Engineer: The target is alpha-galactosidase from Bifidobacterium, possibly just one domain of it.

Target sequence: MIRVDGYAQEEMDDETAVFTLTAGILGRLYLSGFINRMGERRLTLVRDAVALHRRVLDEQGHLMPWWPDDLPDFNGPWLAYGLRHNHAIAEAVYPDVAALMDGNEHVEYLAVWRRGGVDSMYLQLGHGAHVRQVFPDPGQPGHAPGARPWTVEHVDPDTVRLTVSDSERPSARIFAVSYDVR

Starting minibinder: GRRRRRRRLREAIEISADILDPDRDFTVEVFELDVDDDSGKYTIYMQYDRRVYVIYVYIDGDDVHAHIFL

Predicted complex (target, then binder):
């Protein structure tokens, strides 16, 4: 369940709104709240979340749940959850699918939440991964100015380091992951 | 009164449609509206991109509380 309003008692800041919306985008998105109290900026962020959710739903028949850290701990300081193609089935059924899947339509997704602990998380994504933040969209900085983009670094050919933009508070982001065709 | 309630219900429909199709790529169409004026509760059925969405709305004065299932 995702709350999307700015309650009269306290306005939800951008990091909290993004953290909350990120919980539903790669799964079931359920919006609840006083929808006529949202300012235009918050409504724009909600629209961004719905647009991304729609793209995920359009691809859902080809995507499978994925836990890149292999040992998810929902009570721990970091959680990563993703949706990726089943590359083994695709290669077996459609041998040239890798060539056909070399485009925007083969984007995989990764949502990452941090509640505390160290400010970086290392992910084993394999060779050739291209990783970019897609929610909030860094190309639209006015949509969530209080939730600055995270840093994405390739620390070796197989490993990506994500670093939060503000270690003093919980935050979450969604990334698109794509791979070079070989 | 009833005019203000109709205005708030129209507002709920417009905001919900904007959320469902922010780029206006598809036609969002209200095809059913269940009204309970005594409780201020409404159920809106919208069709968008070959899917049917149910929106539960509670109108209390100037407040429009909604539950939108995606």

Analyst: All structures and binding effects here are model predictions, and experiments might show something different.

Engineer: The first candidate puts Arg8Ala and Val64Asn into the binder. What happens?

Analyst: Arg8 only grazes the target's Asn36, while Val64 packs against Ile35 and Asn36 and hydrogen-bonds to both through backbone. Predicted affinity falls sharply, and no reliable pose emerges. Polar asparagine may suit Ile35 poorly, though the mutations aren't separated.

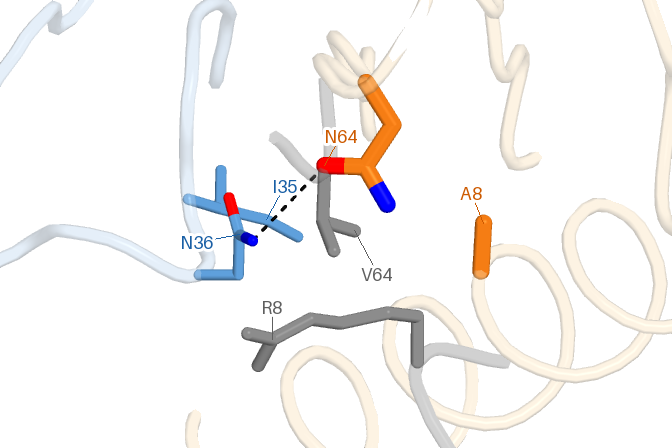
Val64Asn and Arg8Ala near the target's Ile35 and Asn36, with old side chains gray, new ones orange and target residues blue. The close-ups each come from a single predicted structure, whose polar contacts are dashed; some don't hold up in repeat predictions, and the text doesn't count them.

Engineer: What about Ile68Pro with Leu70Met?

Analyst: Both pair backbone to backbone with the target, Ile68 with Leu31 and Leu70 with Leu29. Leu70 also packs against Leu29, Leu31 and Val50. The predicted effect is strongly negative, with no dependable complex. Proline lacks a backbone NH, so it plausibly disrupts the pairing.

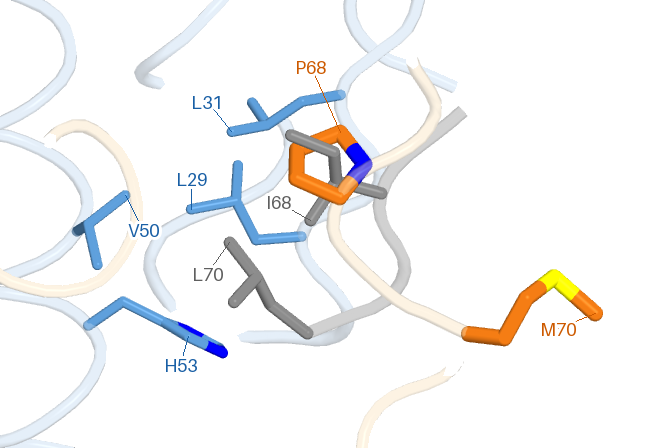
Leu70Met and Ile68Pro, overlaid on the template's pose, with target Leu29, Leu31, Val50 and His53.

Engineer: And Ala12Pro plus Asp62Asn?

Analyst: Ala12, in the binder's helix, brushes target Ile35, and Asp62 makes a backbone hydrogen bond with Asn36. Predicted affinity falls steeply, leaving the pose uncertain. Proline could distort the helix, but the loop mutation may contribute too.

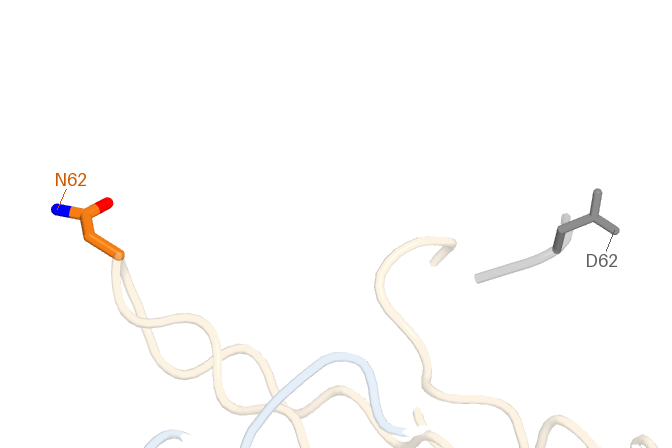
Asp62Asn overlaid on the template's pose, with no target residue near enough to draw.

Engineer: Next come Asp23Glu, Asp49Lys and Ile68Val.

Analyst: Asp23 has no stable contact, Asp49 forms a salt bridge with target Arg54 while sitting near Asp58, and Ile68 pairs with Leu31. The predicted effect is negative. Val68 keeps the pairing and binder Leu20 gains a backbone hydrogen bond with Arg54, but Lys49 has no steady partner. The lost bridge or the smaller side chain at 68 might be responsible.

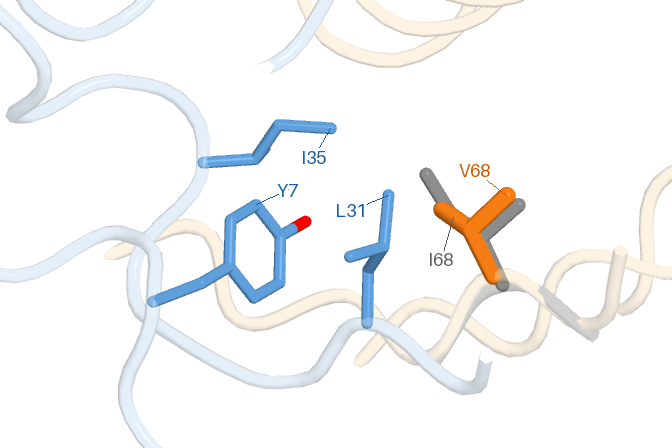
Ile68Val with target Tyr7, Leu31 and Ile35.

Engineer: How do Ile19Trp, Leu20Lys and His65Leu fare together?

Analyst: Ile19 rests on the target's Leu43 and Val46, Leu20 hardly reaches Arg54, and His65 lies against Gly33 and Phe34. Predicted affinity falls a long way, and the binder can't be placed reliably. Tryptophan may be too bulky there, although any of the three could matter.

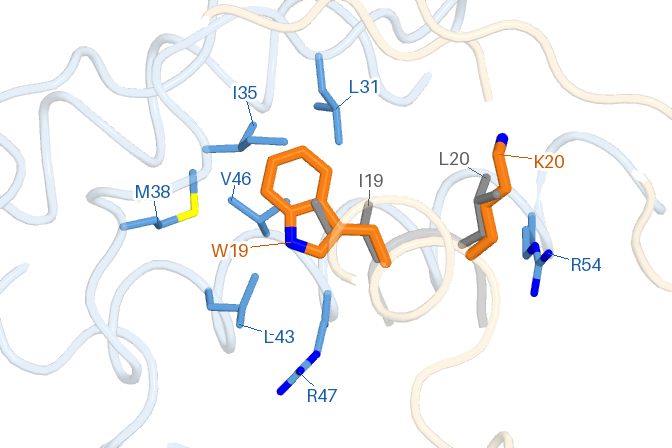
Ile19Trp and Leu20Lys among target residues including Leu43, Val46 and Arg54.

Engineer: What does Ala66Glu do alone?

Analyst: Ala66 pairs with the backbone of target Gly33 and packs against Ile35. Predicted affinity falls. Glu66 retains both contacts, but binder Ile15 loses touch with Asn36. A longer, charged side chain probably fits awkwardly beside hydrophobic Ile35.

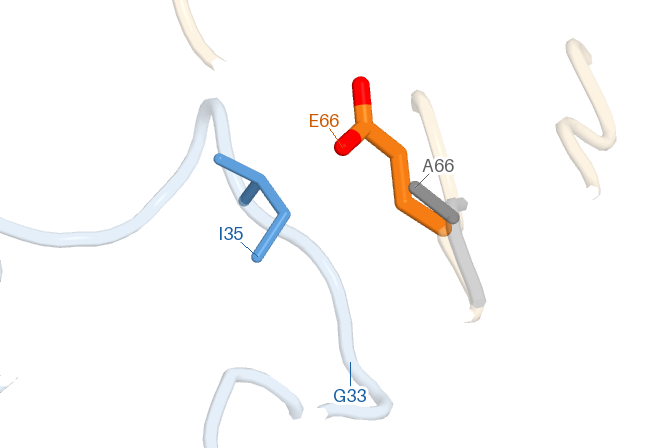
Ala66Glu with target Gly33 and Ile35.

Engineer: Suppose the helix takes Ile15Gln and Asp18Glu.

Analyst: Ile15 packs against target Ile35 and Asn36, and Asp18 leans on Arg47 in a salt bridge. This pair has a large negative predicted effect and yields no trustworthy pose. Glutamate preserves the charge, so I suspect the loss of hydrophobic Ile15, without being able to isolate it.

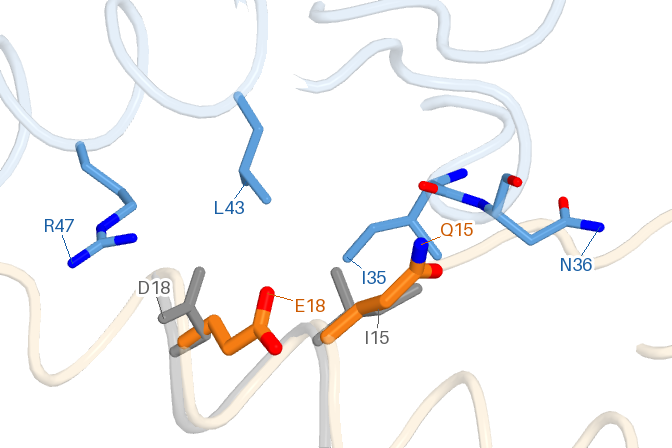
Ile15Gln and Asp18Glu with target Ile35, Asn36, Leu43 and Arg47.

Engineer: Then Ala12Val with Arg51His?

Analyst: Ala12 has that faint contact with Ile35, and the binder's Arg51 packs against target Leu57. Predicted affinity falls heavily, with no settled pose. Such modest contacts don't explain it, though branched valine is less comfortable in a helix than alanine.

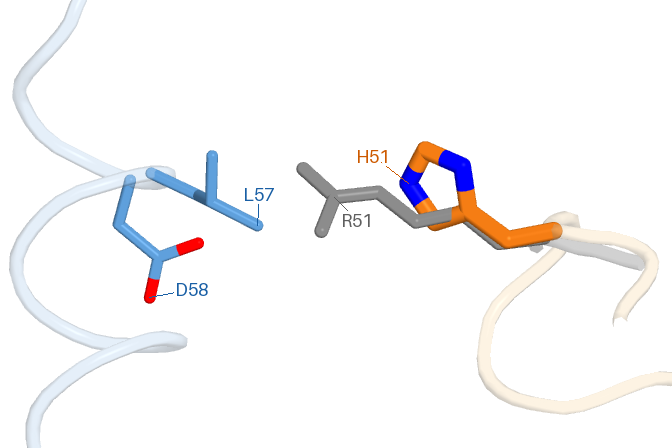
Arg51His with target Leu57 and Asp58.

Engineer: What comes of Gln47Lys and Phe69Glu?

Analyst: The binder's Gln47 has no lasting contact, and Phe69 lies on target Tyr30. Predicted affinity is essentially unchanged, so the template stays. Glu69 still packs against Tyr30, while binder His67 gives up hydrogen bonds to Tyr30 and Ser32 and packs on Ser32 instead. An aromatic ring at 69 seems dispensable.

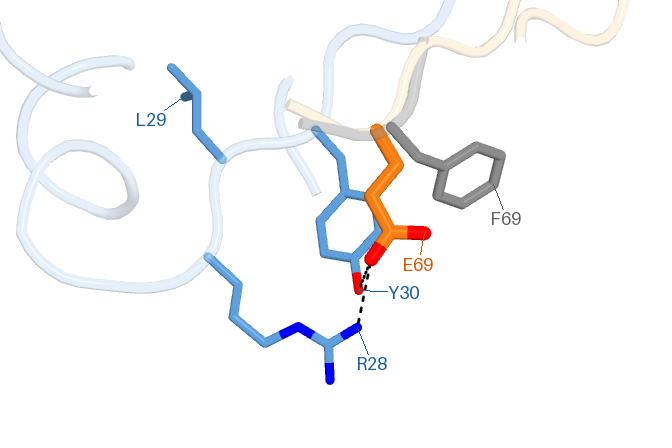
Phe69Glu with target Arg28, Leu29 and Tyr30.

Engineer: And Arg51Tyr with Leu70Ile?

Analyst: Arg51 touches target Leu57, and Leu70 sits against Leu29, Leu31 and Val50. Here the predicted effect is negative. Tyr51 packs against Arg54 and hydrogen-bonds to Asp58, while Ile70 exchanges Val50 for His53. Binder Arg50 gains a salt bridge to Asp58, and Asp49 loses its bridge to Arg54. The new polar contacts may not repay the lost hydrophobic packing.

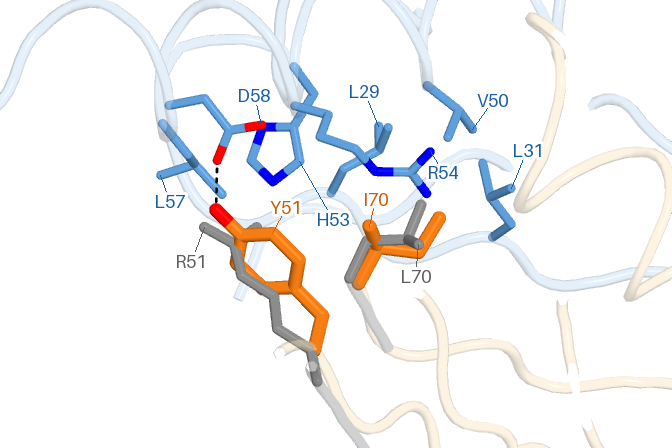
Leu70Ile and Arg51Tyr with target residues including Val50, His53, Arg54, Leu57 and Asp58.

Engineer: How about Ile19Arg by itself?

Analyst: That replaces the side chain packed against target Leu43 and Val46. Predicted affinity falls drastically, and no credible pose remains. This hydrophobic patch likely can't accommodate a long, charged residue.

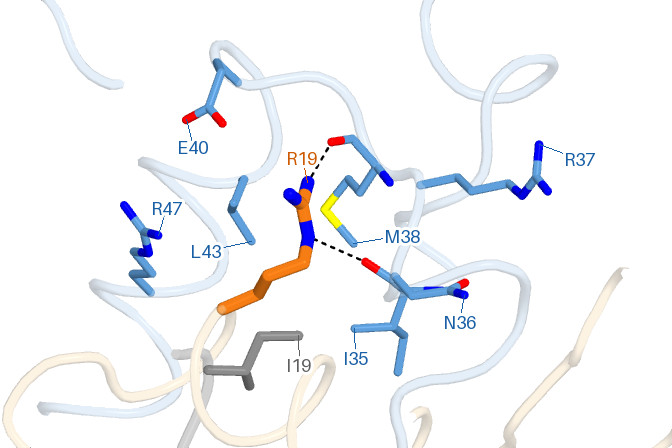
Ile19Arg with target residues including Ile35, Met38 and Leu43.

Engineer: What if His65Gln accompanies Ala66His?

Analyst: His65 covers target Gly33 and Phe34, and Ala66 pairs with Gly33 beside Ile35. The predicted effect is severely negative, with the pose unresolved. As with glutamate, position 66 may lack room, though losing the ring at 65 could also count.

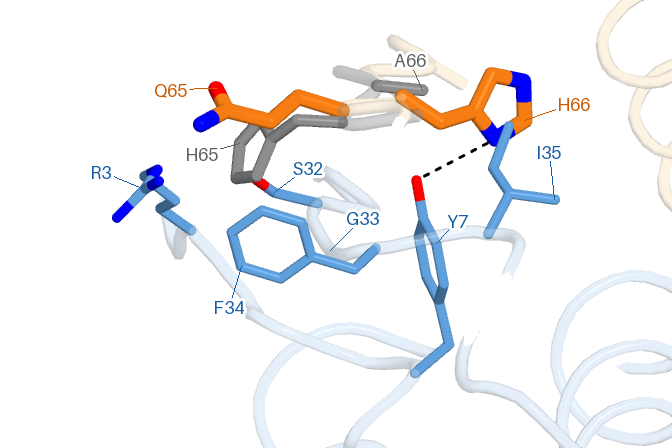
Ala66His and His65Gln with target residues including Gly33, Phe34 and Ile35.

Engineer: Now Tyr48His and His65Phe.

Analyst: Tyr48 packs against target Arg54, and His65 against Gly33 and Phe34. Predicted affinity rises, making this the template. His48 hydrogen-bonds to Arg54, and Phe65 extends its packing to Ser32. Binder Leu20 gains a backbone hydrogen bond with Arg54 and Pro22 reaches Val50. Either mutation could be helping. Asp49's salt bridge disappears again, so it is apparently not essential.

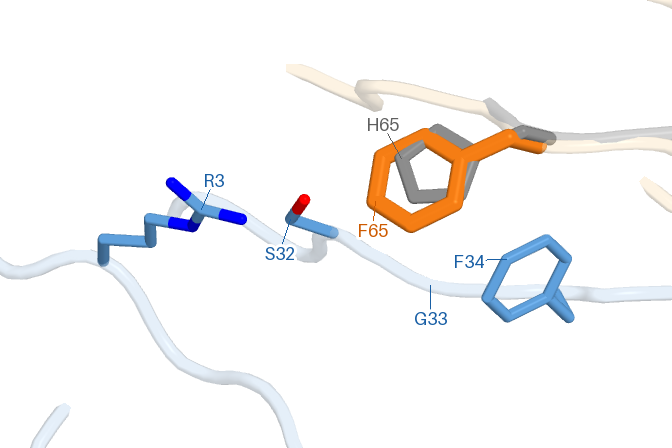
His65Phe with target Arg3, Ser32, Gly33 and Phe34.

Engineer: What does Asp18Arg do on that template?

Analyst: Asp18 packs against target Arg47 and forms a salt bridge with it. The predicted effect is positive, and Arg18 is carried forward. It bridges to Glu40, packs against Leu43 and makes a backbone hydrogen bond with Arg47, as does binder Pro22. Those gains presumably outweigh placing a positive charge near Arg47.

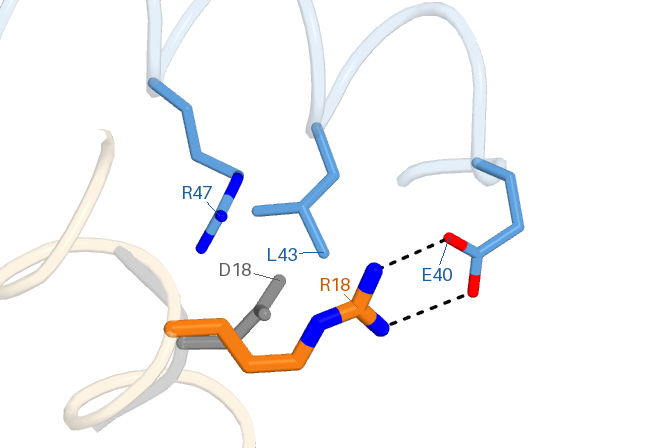
Asp18Arg with target Glu40, Leu43 and Arg47.

Engineer: And Ile19Leu with Phe65His?

Analyst: Ile19 contacts target Leu43 and Val46, while Phe65 spans Ser32, Gly33 and Phe34. Predicted affinity falls substantially. Leu19 keeps its partners and adds Met38, but His65 touches only Phe34. That fits phenylalanine being useful at 65, although leucine's different shape may also cost something.

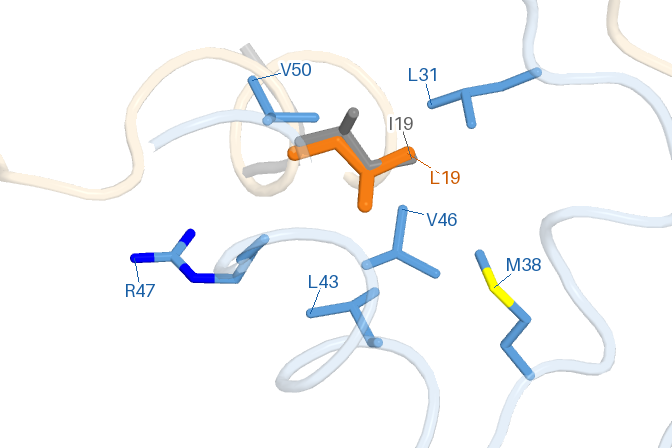
Ile19Leu with target residues including Met38, Leu43 and Val46.

Engineer: What about Asp23Leu, Phe31Val and Ser39Ala?

Analyst: Asp23 just skims target Ala51, and the binder's Phe31 and Ser39 have no persistent target contact. Predicted affinity rises, and all three enter the template. Leu23 packs against Ala51, while Val31 and Ala39 stay out of contact. Binder Arg51 also no longer sits near the like-charged Arg54. The hydrophobic contact is a plausible cause, but indirect effects of the other mutations can't be excluded.

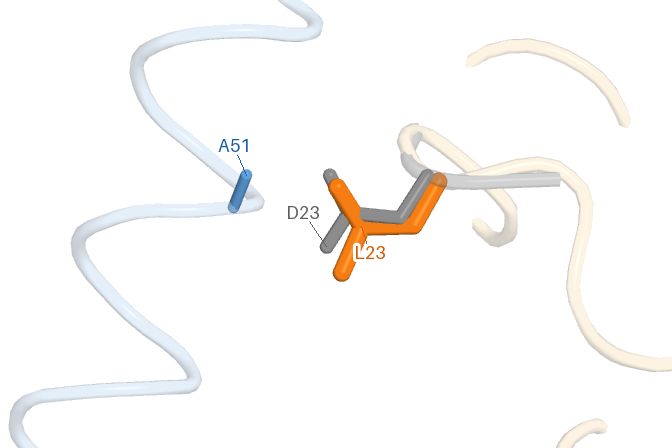
Asp23Leu with target Ala51.

Engineer: How does Asp62Leu do?

Analyst: Asp62 sits in a loop, with a backbone hydrogen bond to target Asn36. Its replacement has a negative predicted effect. Leu62 keeps that bond, yet backbone hydrogen bonds vanish from binder Arg18 and Asp21 to Arg47, and from Leu20 to Arg54. Local contacts don't explain this; perhaps aspartate shapes the loop and so helps position the binder.

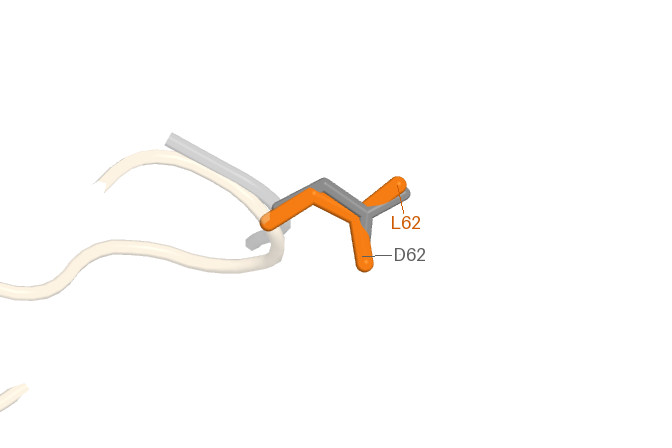
Asp62Leu, with no target residue close enough to show.

Engineer: Which design comes out best overall?

Analyst: The one carrying Asp18Arg, Asp23Leu, Phe31Val, Ser39Ala, Tyr48His and His65Phe. Its predicted affinity is far above the starting design's, and its interface is modelled with confidence.

Final sequence: GRRRRRRRLREAIEISARILDPLRDFTVEVVELDVDDDAGKYTIYMQHDRRVYVIYVYIDGDDVFAHIFL

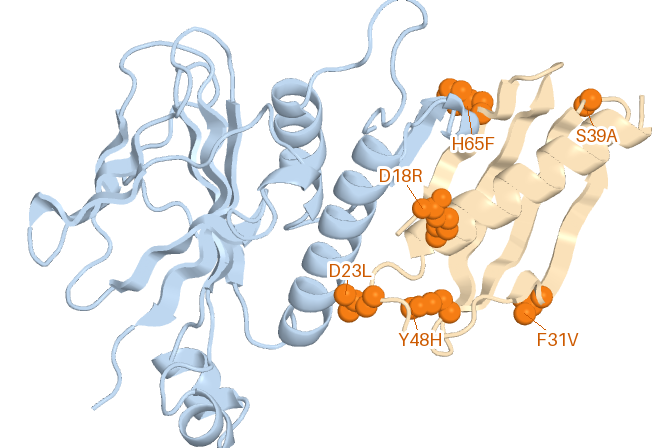
The whole final complex, with the target pale blue, the binder pale orange and side chains that differ from the start as orange spheres.

Engineer: So what does this target want from a binder?

Analyst: The predictions favor backbone pairing from binder residues 64, 66, 68 and 70 to target Ile35, Gly33, Leu31 and Leu29. Along that stretch they favor hydrophobic Val64, Ile68 and Leu70, small Ala66, aromatic Phe65 over Gly33 and Phe34, and Asp62 in the preceding loop. Position 69 appears more tolerant.

In the binder's helix, they favor Ile15 against target Ile35, Ile19 against Leu43 and Val46, and a long, positive side chain at 18 that reaches Glu40. Hydrophobic Leu23 on target Ala51 and hydrogen-bonding His48 at Arg54 also look suitable, though neither appears alone.

The clearest things to avoid are charged residues at 19 and 66, and leucine at 62. Bulk at 19 or 66, polar residues at 15 or 64, and proline in the helix or pairing strand also look unfavorable, on evidence from combined mutations.